# Fitting a minibinder to an ArsR-type helix-turn-helix protein

How does a small helical protein grip a surface rich in arginine and lysine? Those long, flexible side chains are well solvated, so a binder must repay the water it displaces with well-placed partners, while also covering the small nonpolar side chains nearby. Our target is an HTH arsR-type domain-containing protein from Methanosarcinales. All structures and binding outcomes here are computed, not measured.

Target: MCESETIEMILKNLTEMNEKLDKLIQLKTDINEKSNSEKVSLDVMTLISLPDHLRTTAATLFELGTATADSVAEVTQKERAVESNYLNQLVRMGHVRKQRTGRKVYFSIREN

Starting binder: SSAELRARVEALMREAGFDDEELSEQLIKDAYAIAALSGDEERTLRAASLAIKEIVADPKGVTEGDVTDVFVDHFNNQ

Backbone model:
Amino acid sequence: MCESETIEMILKNLTEMNEKLDKLIQLKTDINEKSNSEKVSLDVMTLISLPDHLRTTAATLFELGTATADSVAEVTQKERAVESNYLNQLVRMGHVRKQRTGRKVYFSIREN
Amino acid sequence: SSAELRARVEALMREAGFDDEELSEQLIKDAYAIAALSGDEERTLRAASLAIKEIVADPKGVTEGDVTDVFVDHFNNQ
Repeated sequence: MCESETIEMILKNLTEMNEKLDKLIQLKTDINEKSNSEKVSLDVMTLISLPDHLRTTAATLFELGTATADSVAEVTQKERAVESNYLNQLVRMGHVRKQRTGRKVYFSIREN
Repeated sequence: SSAELRARVEALMREAGFDDEELSEQLIKDAYAIAALSGDEERTLRAASLAIKEIVADPKGVTEGDVTDVFVDHFNNQ
């Protein structure tokens, strides 16, 4: 009698924990799927197709989001003009978007 | 050659009245890099000429980063 009631209480608690875990797993899955579908992504096949120096520049820009050539150069430890040239090559290839605000030029990975 | 490229860029600067020492050295450094990467000295010089004229037309608040951005943008838009 008392043992049966204790077992039922344990089963209810386990059921509630399982439901909470299912909700947490679903929320984590939904966040991951939503994040992936809403994020600008850098296609792996594109990265593979790039020369090594352009791949490094593109990956760095992806990490930064929107950046100037100066910011990219600070990360890659290359000259500012070198990275600016690489970023402009990526623009011509269609992988990077460029926006000029005054004298500053901002780059970002192009959305597909 | 590097010495010839410097001399030609400096001539463009003198002709335009571009006389800021730090910005001048930045543009020369940028020209060396772009000429080496592209192998196209004349395209580099045309971009340098356009950058110099743009900066001289509105010289206030120009940074070394601005010099590079303006110069490379002109190089890539030719």

The binder has 78 residues. Numbers from 79 upward belong to the target, and lower ones to the binder unless stated otherwise. Each step mutates the best design so far and is compared with it.

## The binder's helices and the target's basic residues

Problem 1. L37 in helix 2 rests against V82, N85 and Y86; D73 in helix 4 forms salt bridges with K98 and R100. Is L37F/D73T predicted to bind more strongly, more weakly or the same?

Solution. Far more weakly, with no reliable placement on the target. Added bulk or lost charge could be responsible.

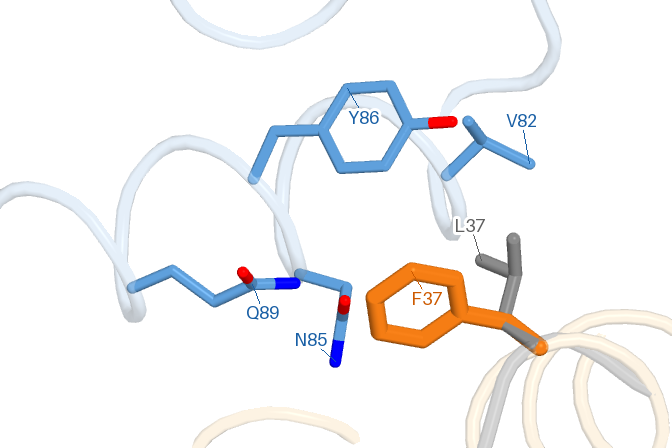
L37F overlaid on the earlier pose near V82, N85 and Y86, with the old side chain gray, the new orange and target residues blue. The close-ups each come from a single predicted structure, whose polar contacts are dashed; the text goes by what most predictions agree on, which may be fewer bonds.

Problem 2. E54 in helix 3 pairs with R100. In helix 4, E64 grazes R80, and T68 lies against R80 and A81. What is the predicted effect of E54D/E64D/T68D?

Solution. Negative, and strongly so: the binder finds no convincing position. More negative charge is apparently not enough; reach may matter too.

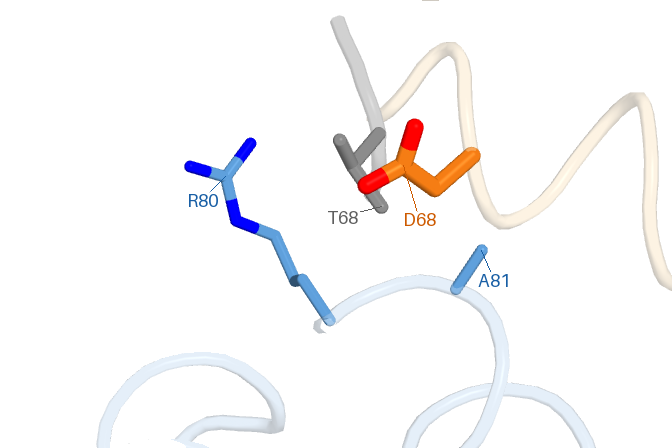
T68D beside target R80 and A81.

Problem 3. K29 in helix 2 brushes E79, and D69 in helix 4 contacts V105. Is the computed effect of K29R/D69N on affinity positive, negative or null?

Solution. Sharply negative, leaving the complex uncertain. Removing an acid near basic residues may hurt, but the mutations cannot be separated.

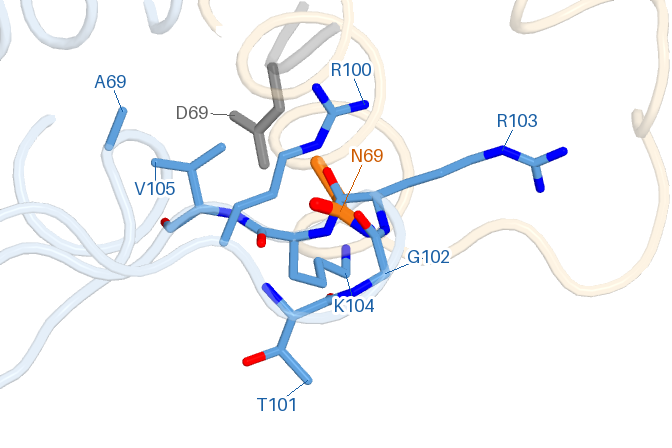
D69N overlaid on the earlier pose near R103, K104 and V105.

Problem 4. L37 covers V82, N85 and Y86, E54 pairs with R100, and N76 in helix 4 touches N88 and hydrogen-bonds to R92. Should we expect a better binder from ordering L37Y/E54D/N76G?

Solution. No, a much worse one, with no dependable docking. A larger ring, a shorter acid and a helix-loosening glycine are all suspects.

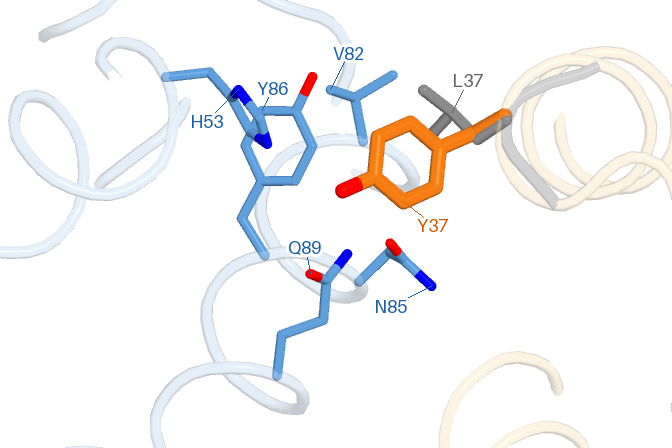
L37Y overlaid on the earlier pose near V82, N85 and Y86.

Problem 5. Loop residue K60 hydrogen-bonds through its backbone to R103; D73 pairs with K98 and R100. Which is predicted to bind more strongly, K60R/D73N or the best design so far?

Solution. The best design so far, by a wide margin; the variant's placement is unresolved. Arginine retains the backbone groups, so neutralizing D73 seems the likelier cause.

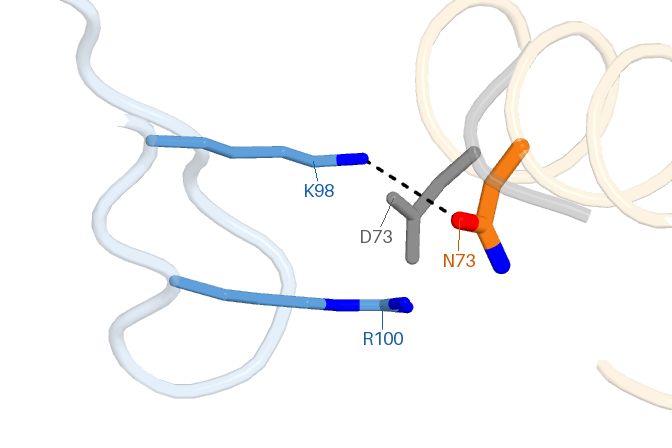
D73N beside target K98 and R100.

Problem 6. T68 meets R80 and A81, and D73 meets K98 and R100. What binding outcome do you expect for T68V/D73E?

Solution. Likely much impaired, with no trustworthy complex. Charge is conserved, so the longer acid or the missing hydroxyl may be at fault. The starting design stays.

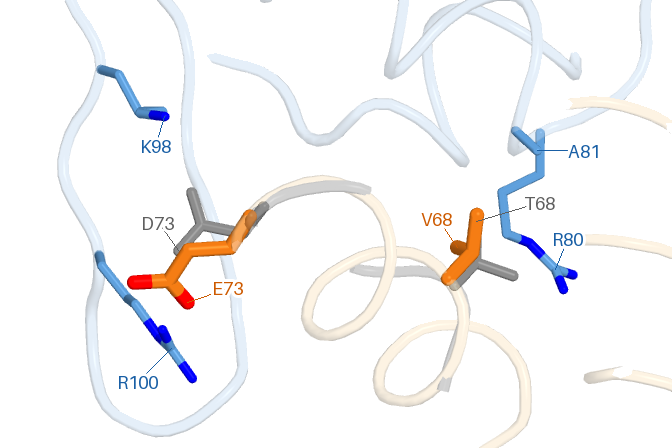
T68V/D73E overlaid on the earlier pose near R80, A81, K98 and R100.

## Around the target's R103 loop and R80 helix

Problem 7. R8 in helix 1 and S24 in helix 2 make no lasting target contact. D66 in helix 4 touches R103 and pairs with K104. Is R8K/S24A/D66E predicted to be stronger, weaker or unchanged?

Solution. Much stronger, and we carry all three forward. E66 lies along R103 and K104, its salt bridge now going to R103, while L37 loses Y86. Longer reach plausibly helps, though K8 and A24, still out of contact, could contribute through the fold.

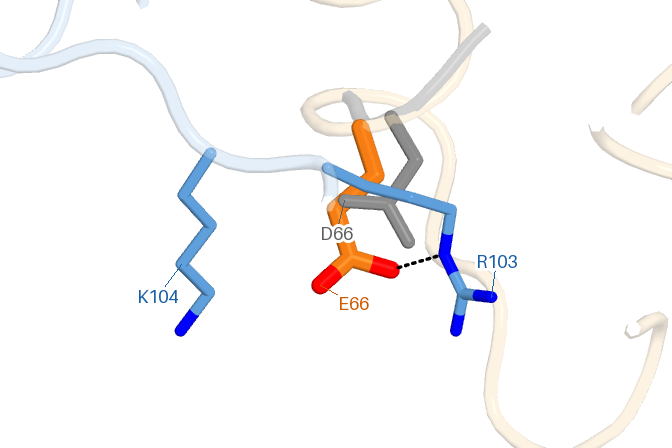
D66E beside target R103 and K104.

Problem 8. A33 in helix 2 only skims E79, A81 and V82. What does A33Y do to modelled binding?

Solution. Positive, so we keep it. The ring settles against E79 and V82, probably filling space that alanine leaves open. K29 gains a salt bridge to E79 and D69 reaches K104, although V72 leaves A81.

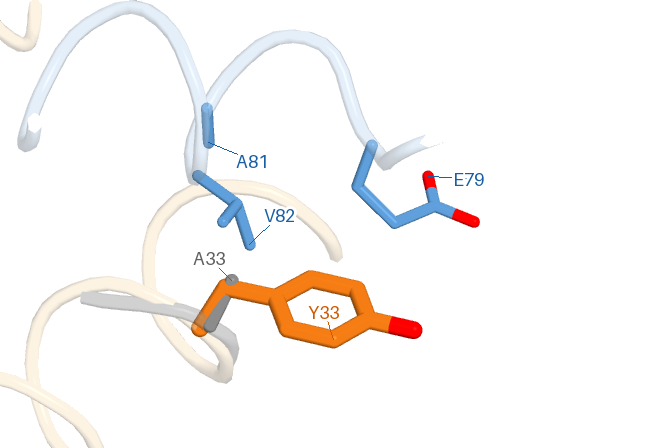
A33Y beside target E79, A81 and V82.

Problem 9. E64 makes only glancing contact with R80. Is the predicted effect of E64W positive, negative or null?

Solution. Strongly negative. Tryptophan engages R80 no better, and D69 loses K104. The contacts explain little; perhaps the acid helps at a distance.

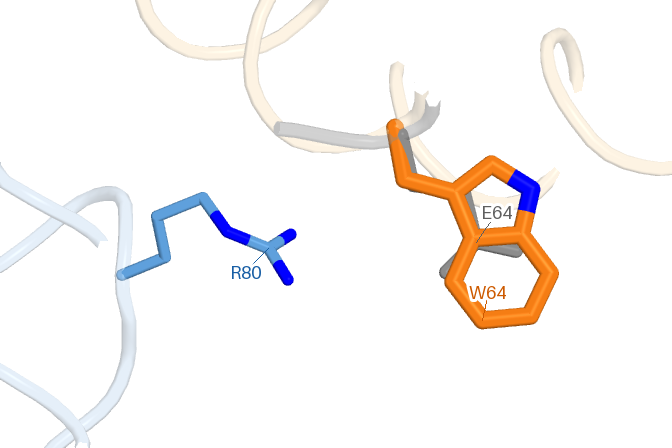
E64W beside target R80.

Problem 10. Q26 in helix 2 hydrogen-bonds to R80, while terminal Q78 has no regular target partner. Would ordering Q26E/Q78L give a better predicted binder?

Solution. Yes, and both mutations stay. E26 forms a salt bridge with R80, T68 gains a hydrogen bond to that arginine, and D73 loses touch with V105. The charge pair is the likely benefit, though L78, still without a partner, is not tested separately.

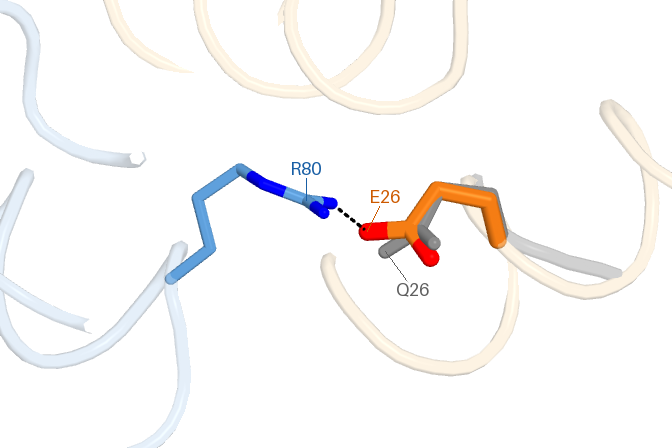
Q26E beside target R80.

Problem 11. Loop residue V62 leans on R103. Rank V62L against the best design so far for predicted binding.

Solution. The best design so far is much stronger. Leucine still touches R103, and I34 gains N85, but E66 loses its salt bridge and D69 loses K104. The larger side chain may unsettle its neighbors.

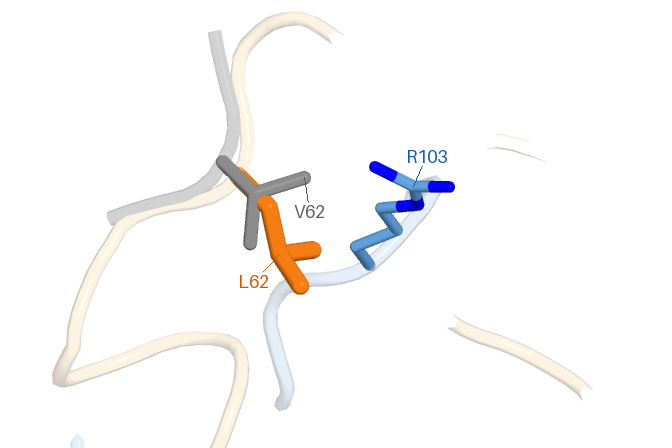
V62L beside target R103.

Problem 12. E54 forms a salt bridge with R100. What is the expected binding outcome of E54R?

Solution. Likely severely impaired, with no credible binding position. Reversal probably turns attraction into repulsion. The earlier E54D variants suggest that length matters too, though both carry other mutations.

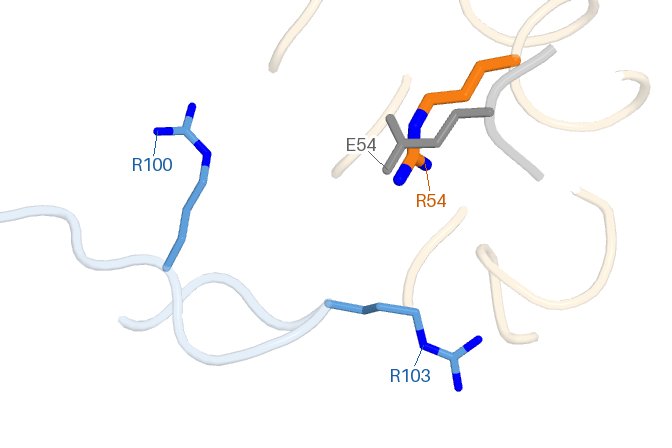
E54R beside target R100 and R103.

## The contact faces of binder helices 2 and 4

Problem 13. Y33 covers E79 and V82, and L37 covers V82 and N85. Does Y33N/L37D belong with stronger, weaker or unchanged predicted binders?

Solution. Far weaker. N33 retains only E79, and D37 turns to hydrogen-bond with Y86. I34 and V72 gain contacts, but D69 loses K104 and its hydrogen bond to the V105 backbone. Uncovering nonpolar V82 is a plausible cost.

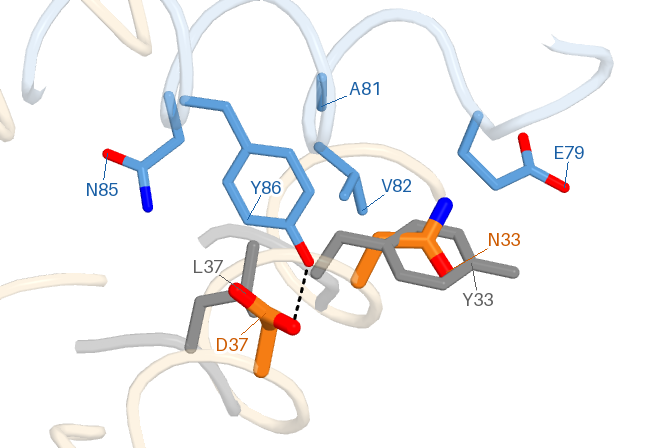
Y33N/L37D beside target E79, V82, N85 and Y86.

Problem 14. Y33 sits against E79 and V82; E66 lies along R103 and K104, pairing with R103. How does Y33L/E66L affect computed binding?

Solution. Negative, heavily so, and no clear complex emerges. Leucine supplies neither a broad ring nor a charge, and either loss could matter.

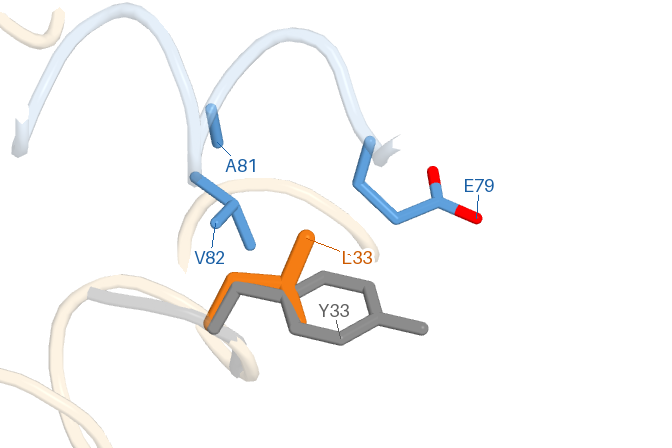
Y33L overlaid on the earlier pose near E79, A81 and V82.

Problem 15. E26 pairs with R80, E64 grazes it, and V70 in helix 4 touches R103. Is the predicted effect of E26R/E64A/V70I positive, negative or null?

Solution. Very negative; the docking becomes unreliable. R80 loses nearby acids and faces another arginine, a likely penalty, although I70 could also crowd R103.

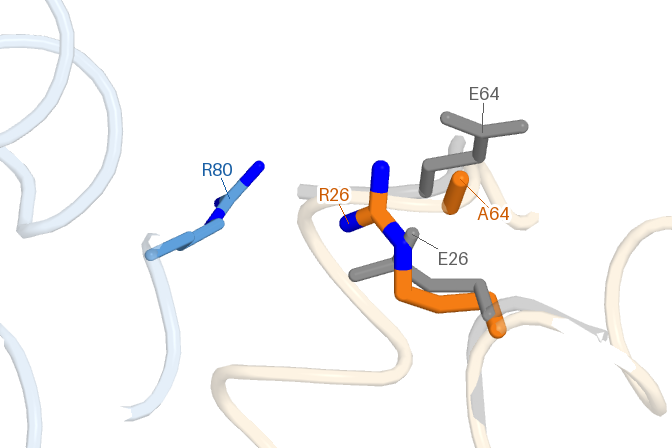
E26R and E64A beside target R80.

Problem 16. I34 in helix 2 contacts A81; N76 touches N88 and hydrogen-bonds to R92. Would you expect a better binder from I34G/N76Q?

Solution. No, a worse one. Q76 preserves the old contacts, but G34 loses the target. Y33 picks up A81 and D73 presses against R100, while D30 leaves A81 and L37 leaves V82. Glycine seems the likelier cause, removing packing and loosening the helix.

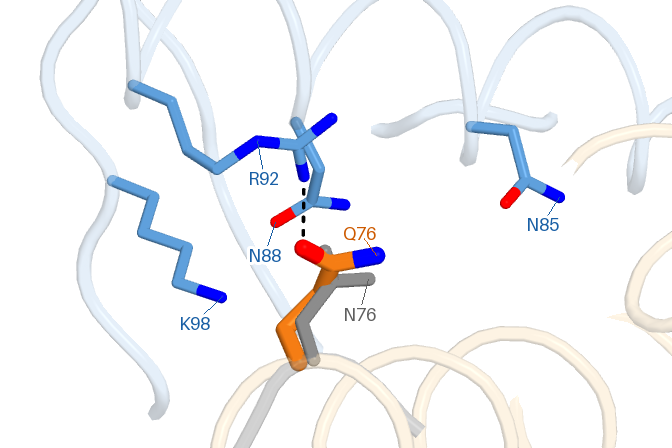
N76Q beside target N85, N88, R92 and K98.

Problem 17. T68 touches R80 and A81 and hydrogen-bonds to R80. Which has the stronger modelled binding, T68V or the best design so far?

Solution. Neither; they look equivalent, and T68 stays. Similarly shaped valine keeps the packing, and a new E64–R80 salt bridge may offset the lost hydrogen bond, though K29 also approaches R80's like charge. This casts suspicion on D73E in step 6, albeit in a different background.

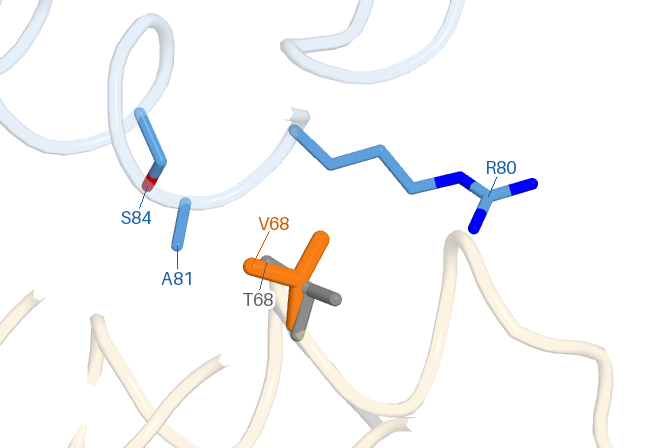
T68V beside target R80, A81 and S84.

Problem 18. Y33 covers E79 and V82, I34 touches A81, and D69 contacts K104 and V105, hydrogen-bonding to the latter's backbone. What do you expect of Y33G/I34L/D69E?

Solution. Binding is likely much impaired. G33 and L34 scarcely reach the target. E69 still touches V105 but hydrogen-bonds to S84 instead, while K60 and E66 lose their polar bonds to R103. Despite new contacts from L37 and V72, both the helix packing and the loop grip appear to loosen.

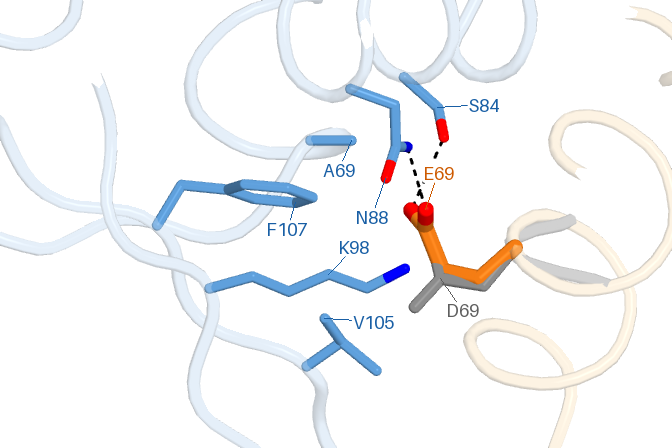
D69E near target S84, K98 and V105, with the old binder overlaid on the new pose.

Problem 19. Y33 rests on E79 and V82, and D73 pairs with K98 and R100. Is Y33H/D73A predicted to be stronger, weaker or unchanged?

Solution. Far weaker, without a well-defined complex. Lost salt bridges are a plausible reason, but the smaller ring may share the blame.

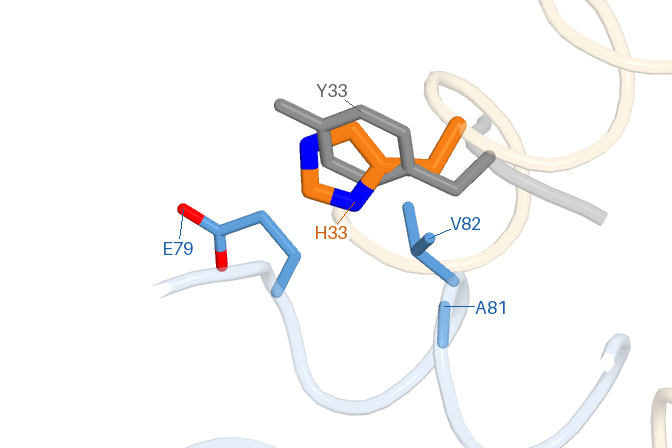
Y33H beside target E79, A81 and V82.

## The whole interface

The best design overall comes from step 10 and carries R8K/S24A/Q26E/A33Y/D66E/Q78L. It is predicted to bind far better than the start, with a confidently modelled interface.

Final binder: SSAELRAKVEALMREAGFDDEELAEELIKDAYYIAALSGDEERTLRAASLAIKEIVADPKGVTEGEVTDVFVDHFNNL

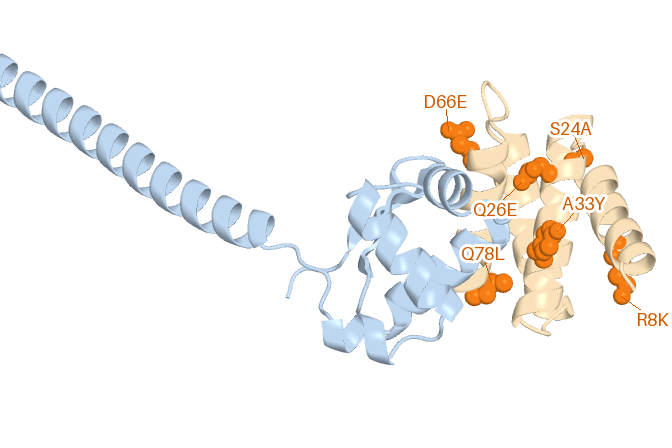
The final complex, with the target pale blue, the binder pale orange and side chains that differ from the start as orange spheres.

What does this target want? The predictions favor acids placed to meet its basic residues: E26 at R80, E54 at R100, D58 and E66 at R103, and D73 between K98 and R100. They also favor D69 at the V105 backbone, and E64 near R80 despite its light contact. Every variant replacing D73 fares much worse, even with glutamate, although none changes it alone.

For packing, the predictions favor tyrosine at 33 over E79 and V82, with I34 and L37 covering A81, V82 and N85, and compact V62 beside R103. Position 68 accepts threonine or valine, and an amide at 76 reaches R92. They disfavor arginine facing R100 or R80, extra bulk at 62 or 64, and small or charged replacements over V82, with the firmest evidence coming from mutations tested singly.